Tuning a nanobody against a bacterial DUF7768 protein

The starting design is a nanobody that lies along a strand of its target, a bacterial DUF7768 domain-containing protein, with its binding loops (CDRs) against a neighbouring helix.

Target sequence, possibly one domain of the protein: MKRVFICSPFAGDIERNVEVAKKLCRMAMDQGYAPFAPHLLYPRFVDDHDPQQRSAGISCGLAYMETCSEVWAFTGNGISKGMQQELSHAREIGQTIVEIHEVE

Starting nanobody: QWQLVESGGGLVQAGGSLRLSCTASGFAVSDVISAWYRQTAGNEREWVAFILTDGVIAYAKSVKGRFTISRDNAKNTVYLQMNSLKPEDTAVYYCATKSVNTPSPDNDHWGQGTPVTVSS

Numbering is sequential along each chain and follows no antibody scheme. The binder's Ile57, Tyr59 and Lys61 form backbone hydrogen bonds with the target strand running from Glu99 to Glu104. Binder Ile33, Phe50, Leu52, Val56 and Lys98 cover the target's helical Met27, Asp30 and Gln31, while Pro105 in CDR3 rests on the target's Lys2 and Tyr33. All structures and binding changes here are computed by a model, not measured. Each variant is compared with the parent sequence, the best design up to that point.

Q: What does Val100→Tyr/Ser104→Tyr do in CDR3?

A: It is predicted to diminish binding sharply. Binder Val100 only grazes target Asp30, as Ser104 does target Gln31 and Gly32. With both tyrosines, the model cannot place the nanobody reliably. Two large rings may crowd the end of the helix, though their effects cannot be separated.

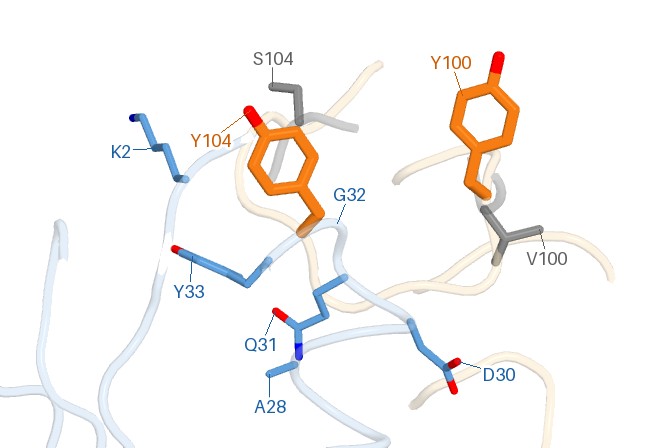
Val100→Tyr/Ser104→Tyr laid onto the parent's pose, with old side chains gray, new ones orange and target residues, including Asp30, Gln31 and Gly32, blue. Only one of the repeated predictions is pictured each time, with dashes for its possible hydrogen bonds; the discussion ignores those that don't recur across predictions.

Q: How does Val56→Lys in CDR2 fare?

A: This variant is far less likely to bind, by the model. Valine makes a nonpolar contact with target Met27, and lysine leaves no dependable complex. A long, charged side chain probably suits that spot poorly, especially with target Lys23 nearby.

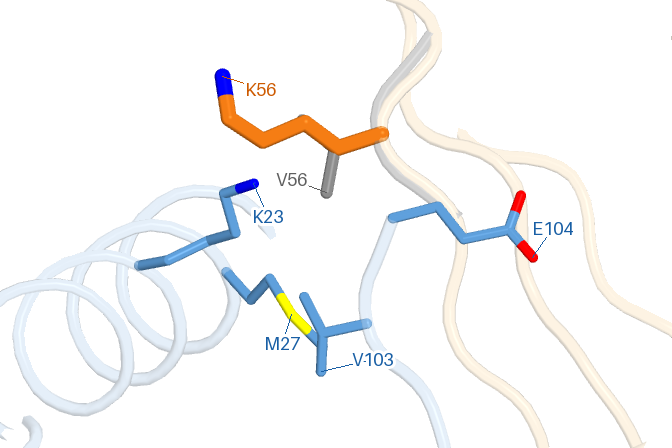
Val56→Lys laid onto the parent's pose, with target Lys23, Met27, Val103 and Glu104.

Q: What about Asn107→Tyr in CDR3?

A: It is predicted to boost binding. Asparagine has no consistent partner on the target, whereas tyrosine hydrogen bonds to target Gln31, plausibly because it reaches farther. Binder Lys98 loses its close contact with that glutamine, but the balance is favorable and Tyr107 joins the parent sequence.

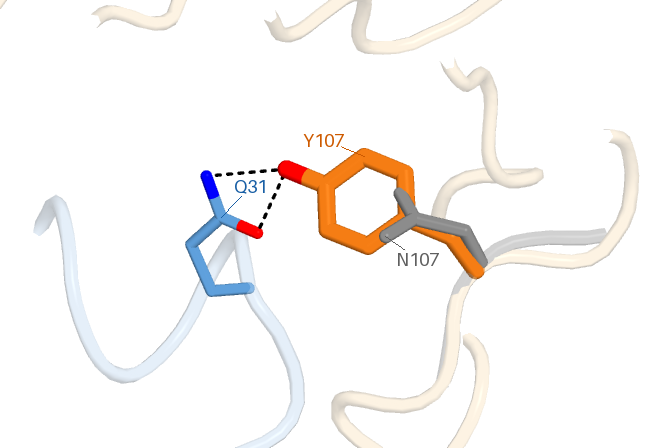
Asn107→Tyr with target Gln31.

Q: What happens with Ile33→Asn/Phe50→Asn, in CDR1 and CDR2?

A: The pair is expected to hurt badly. Binder Ile33 lies against target Gln31, and Phe50 against both target Met27 and Gln31. With asparagines, the binding mode becomes uncertain. Small polar amides presumably cannot replace this hydrophobic cover over the helix, although either loss could dominate.

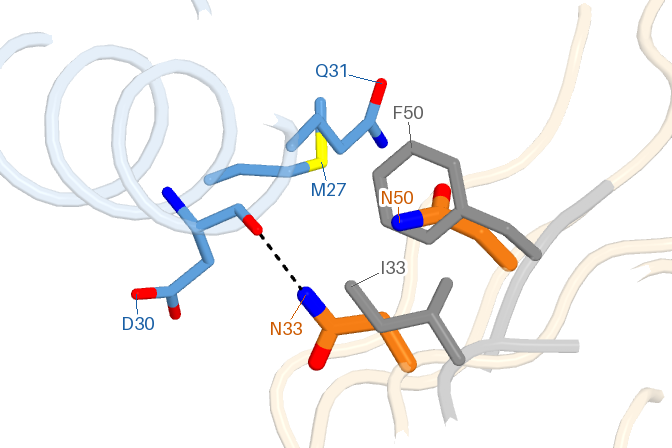
Ile33→Asn/Phe50→Asn with target Met27, Asp30 and Gln31.

Q: What is the effect of Lys98→Thr in CDR3?

A: It is predicted to diminish binding greatly. Binder Lys98 now only brushes target Asp30 and Gln31, yet with threonine no convincing complex emerges. Those light contacts do not explain the loss. Lysine's charge may complement the aspartate, or its side chain may support the loop.

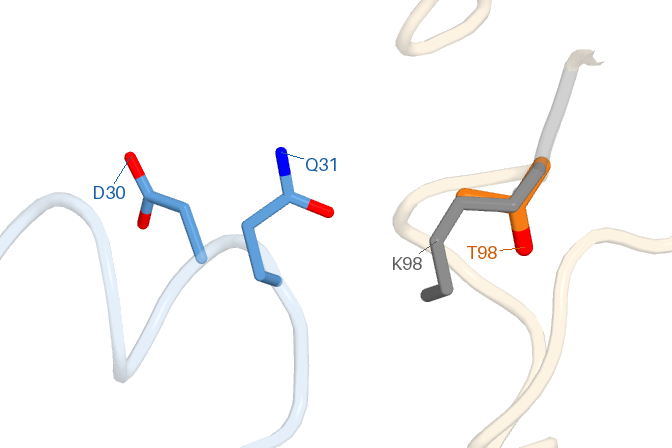
Lys98→Thr laid onto the parent's pose, with target Asp30 and Gln31.

Q: How does Val56→Ile/Thr102→Tyr compare?

A: It is much less likely to bind, by the model. Val56 in CDR2 sits against target Lys23 and Met27, while Thr102 in CDR3 skims target Gly32. The variant cannot be positioned with confidence. Both substitutions add bulk, so crowding at either site is possible.

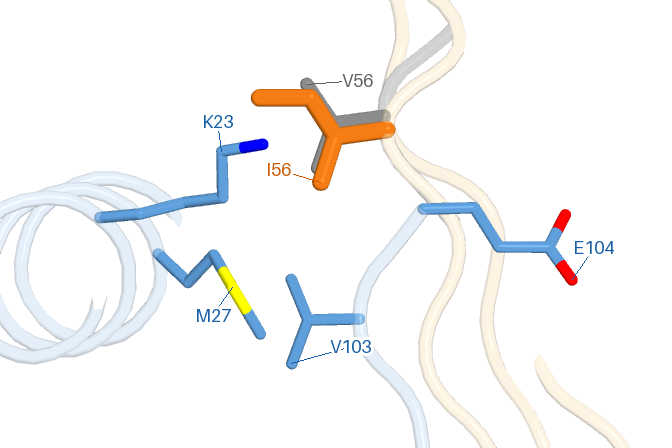
Val56→Ile with target Lys23, Met27, Val103 and Glu104.

Q: And Phe50→Tyr/Thr102→Arg?

A: This pair is expected to hurt severely. It adds a hydroxyl to the binder ring covering target Met27 and Gln31, and puts a long, charged side chain near target Gly32. The resulting interface is too uncertain to read. Burying a hydroxyl without a partner could be costly, but the arginine may equally be responsible.

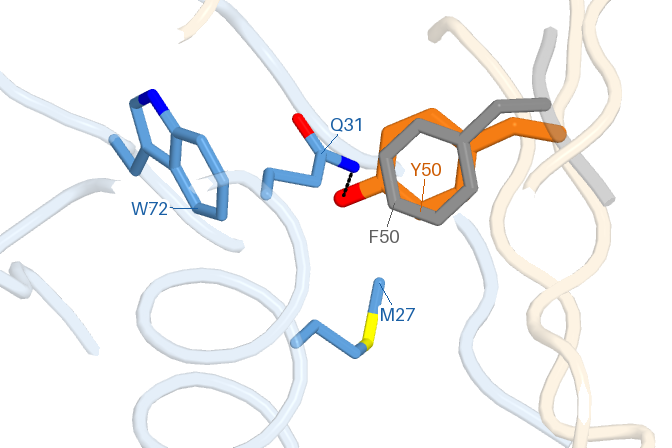
Phe50→Tyr with target Met27, Gln31 and Trp72.

Q: What does Val100→Pro do in CDR3?

A: It is expected to help. In this parent the valine has no lasting contact with the target, and proline makes only a light one with target Asp30. That hardly accounts for the gain, so proline may act by restricting the backbone to a suitable loop shape. Pro100 is carried forward.

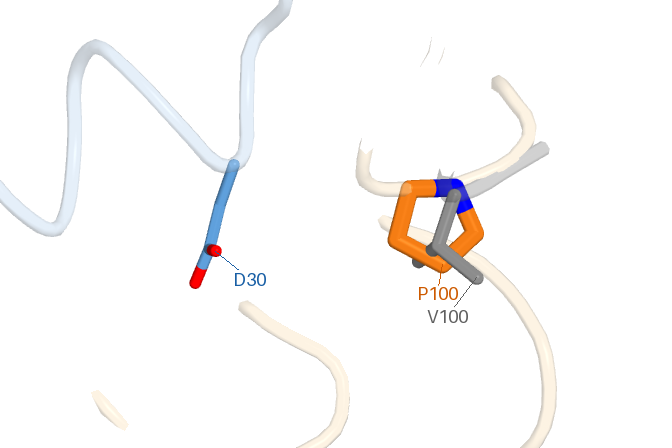
Val100→Pro with target Asp30.

Q: What follows from Tyr59→His/Pro105→His?

A: Together they are predicted to diminish binding steeply. Tyr59 in CDR2 forms backbone hydrogen bonds with target His101 and Glu102 and leans on the latter, while Pro105 in CDR3 meets target Lys2 and Tyr33. The variant has no well-defined placement. Histidine could make Tyr59's backbone bonds too, so lost side-chain fit or an altered loop seems the likelier cause.

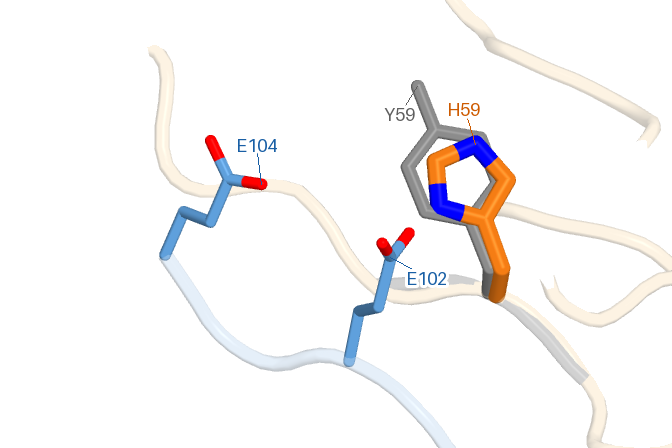
Tyr59→His with target Glu102 and Glu104.

Q: How does Val56→Asn/Lys98→His fare?

A: By the model, it is far less likely to bind. Binder Val56 offers a nonpolar surface to target Lys23 and Met27, and Lys98 lightly meets target Asp30, Gln31 and Gly32. No trustworthy complex remains after the change. Added polarity at 56, the loss of most of the charge at 98, or both could be responsible.

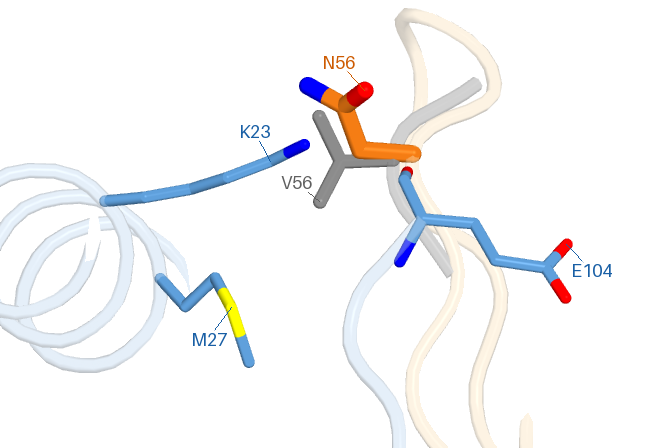
Val56→Asn laid onto the parent's pose, with target Lys23, Met27 and Glu104.

Q: What about Asn101→Arg/Ser104→Gln in CDR3?

A: The pair is expected to hurt a great deal. Binder Asn101 bonds backbone to backbone with target Asp30, and Ser104 sits at the fringe of target Gln31 and Gly32. With the longer side chains, the model settles on no clear arrangement. They may disturb the turn that presents that bond.

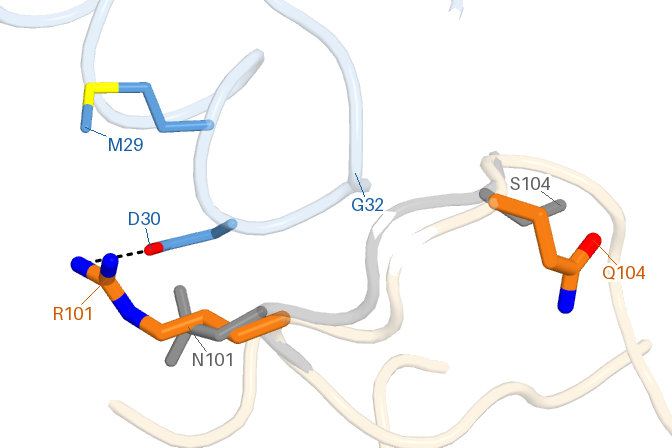
Asn101→Arg/Ser104→Gln with target Met29, Asp30 and Gly32.

Q: What happens with Pro100→Tyr/Tyr107→His, also in CDR3?

A: It is predicted to diminish binding heavily. The variant replaces both the proline beside target Asp30 and the tyrosine bonded to target Gln31, and its own contacts cannot be established. The loop may loosen without proline, and histidine may be too short to keep the hydrogen bond.

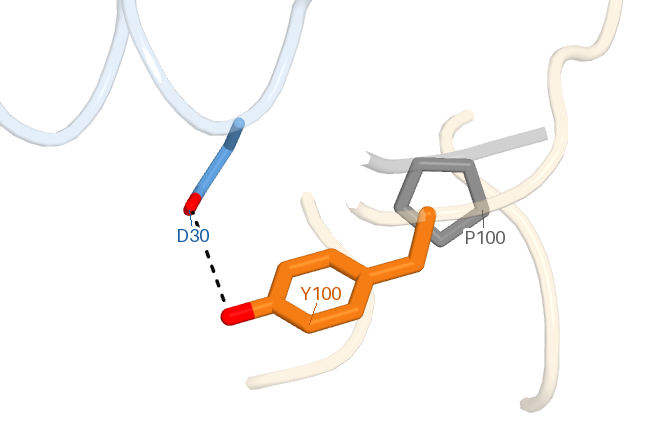
Pro100→Tyr with target Asp30.

Q: How does Val56→Ala/Ile57→Thr in CDR2 compare?

A: It is more likely to bind, by the model. Where valine presses on target Lys23 and Met27, alanine just reaches target Met27 and Glu104. Threonine keeps isoleucine's backbone hydrogen bond to target Glu104. These contacts do not explain the gain, though less bulk might let the strands settle together. Neither substitution can be credited alone, and both enter the parent sequence.

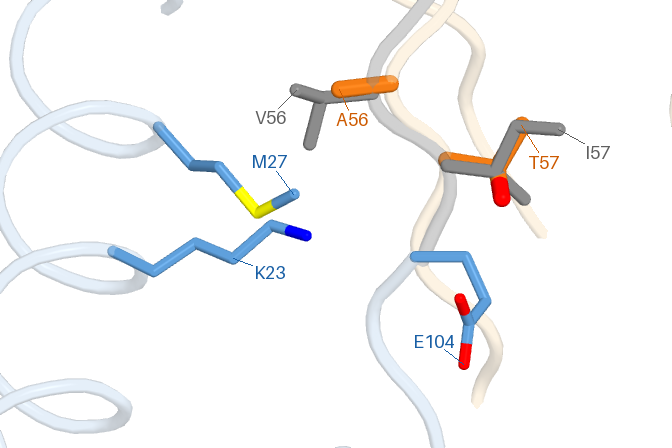
Val56→Ala/Ile57→Thr with target Lys23, Met27 and Glu104.

Q: What is the effect of Pro105→Leu in CDR3?

A: It is expected to hurt greatly. Proline nestles against target Lys2 and Tyr33, and with leucine the nanobody's position is unresolved. Since leucine is also nonpolar, proline's compact ring or constrained backbone is probably what matters.

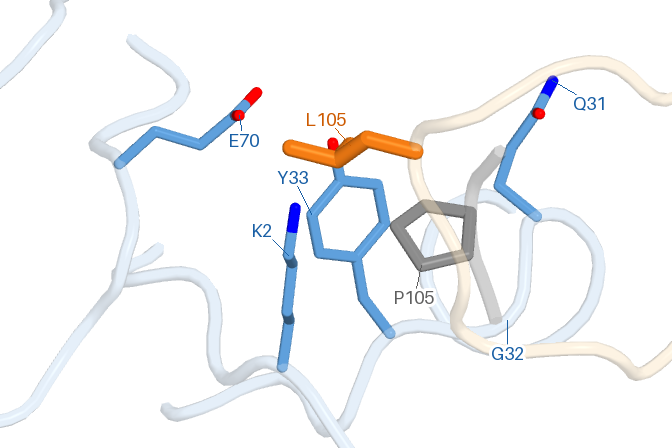
Pro105→Leu laid onto the parent's pose, with target residues including Lys2 and Tyr33.

Q: And Pro103→Gly, in the same loop?

A: It is predicted to leave binding about the same. Either residue makes only glancing contact with target Met1 and Gly32, suggesting that this ring contributes little. Elsewhere, binder Asp54 comes close to the like-charged target Asp30. The parent sequence keeps Pro103.

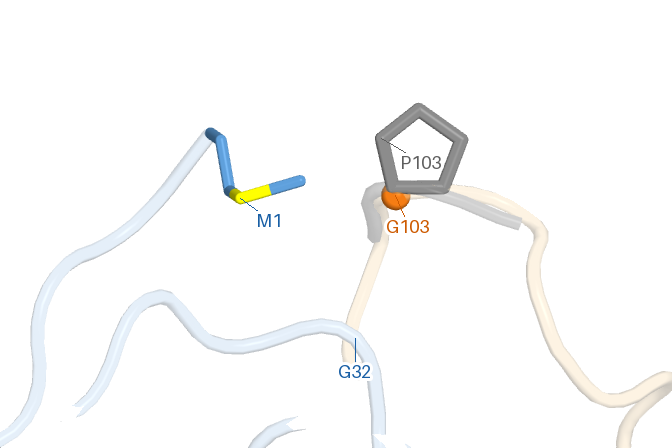
Pro103→Gly with target Met1 and Gly32.

Q: What does Ile33→Leu/Ser104→Tyr do?

A: It is predicted to diminish binding. Ile33 in CDR1 contacts target Asp30 and Gln31, but leucine keeps only Gln31. Tyrosine in CDR3 touches target Gln31 and Gly32 as lightly as serine does. Leucine's different branching may fit the helix less well, although the tyrosine could share the cost. Neither is kept.

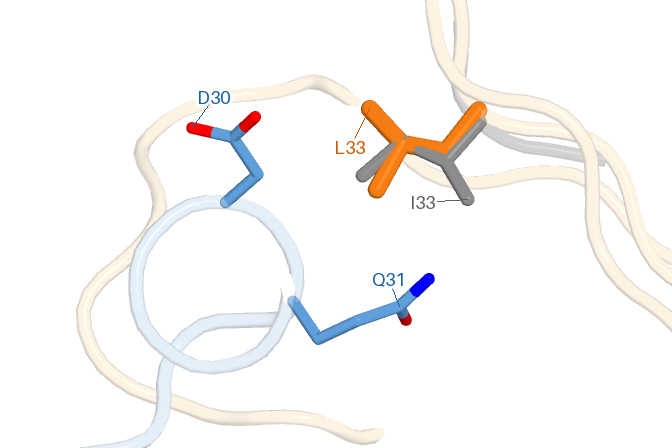
Ile33→Leu with target Asp30 and Gln31.

The best design of the series carries Val56→Ala/Ile57→Thr/Val100→Pro/Asn107→Tyr. By the model, it is far more likely to bind than the start, and its interface is predicted with confidence.

Final sequence: QWQLVESGGGLVQAGGSLRLSCTASGFAVSDVISAWYRQTAGNEREWVAFILTDGATAYAKSVKGRFTISRDNAKNTVYLQMNSLKPEDTAVYYCATKSPNTPSPDYDHWGQGTPVTVSS

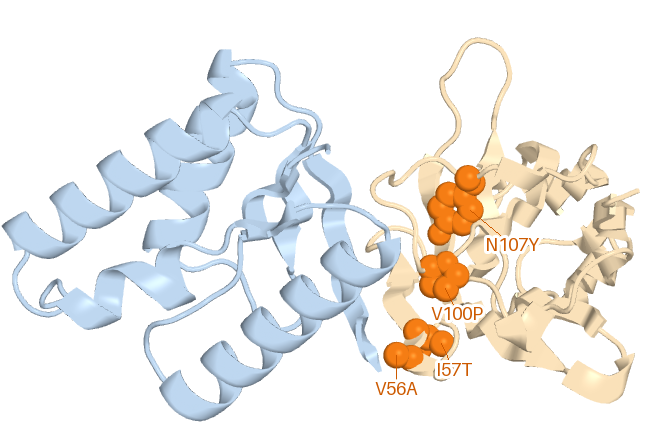
The whole final complex, with the target pale blue, the binder pale orange and side chains that differ from the start as orange spheres.

The predictions favor a binder that holds the target's strand and helix together. Along the strand, binder Thr57, Tyr59 and Lys61 supply backbone hydrogen bonds, and Lys61 adds a salt bridge to target Glu99. In the framework, aromatic Trp47 covers target Val98 and Ile100, and Lys64 lies against target His101, though no variant tests the framework residues. Over the target's Met27, Asp30 and Gln31, the favored surface is hydrophobic, built from binder Ile33, Phe50 and Leu52, with a small alanine at 56 alongside threonine at 57.

In CDR3, the predictions favor prolines at 100 and 105, a tyrosine at 107 to hydrogen bond with target Gln31, and a lysine at 98, which bonds to that glutamine's backbone in the final design. They argue directly against lysine at binder position 56, threonine at 98 and leucine at 105. From paired substitutions, and so less certainly, they also discourage polar residues at 33 and 50 and bulky additions at 100, 101, 102 and 104, where light contact with the target need not mean spare room.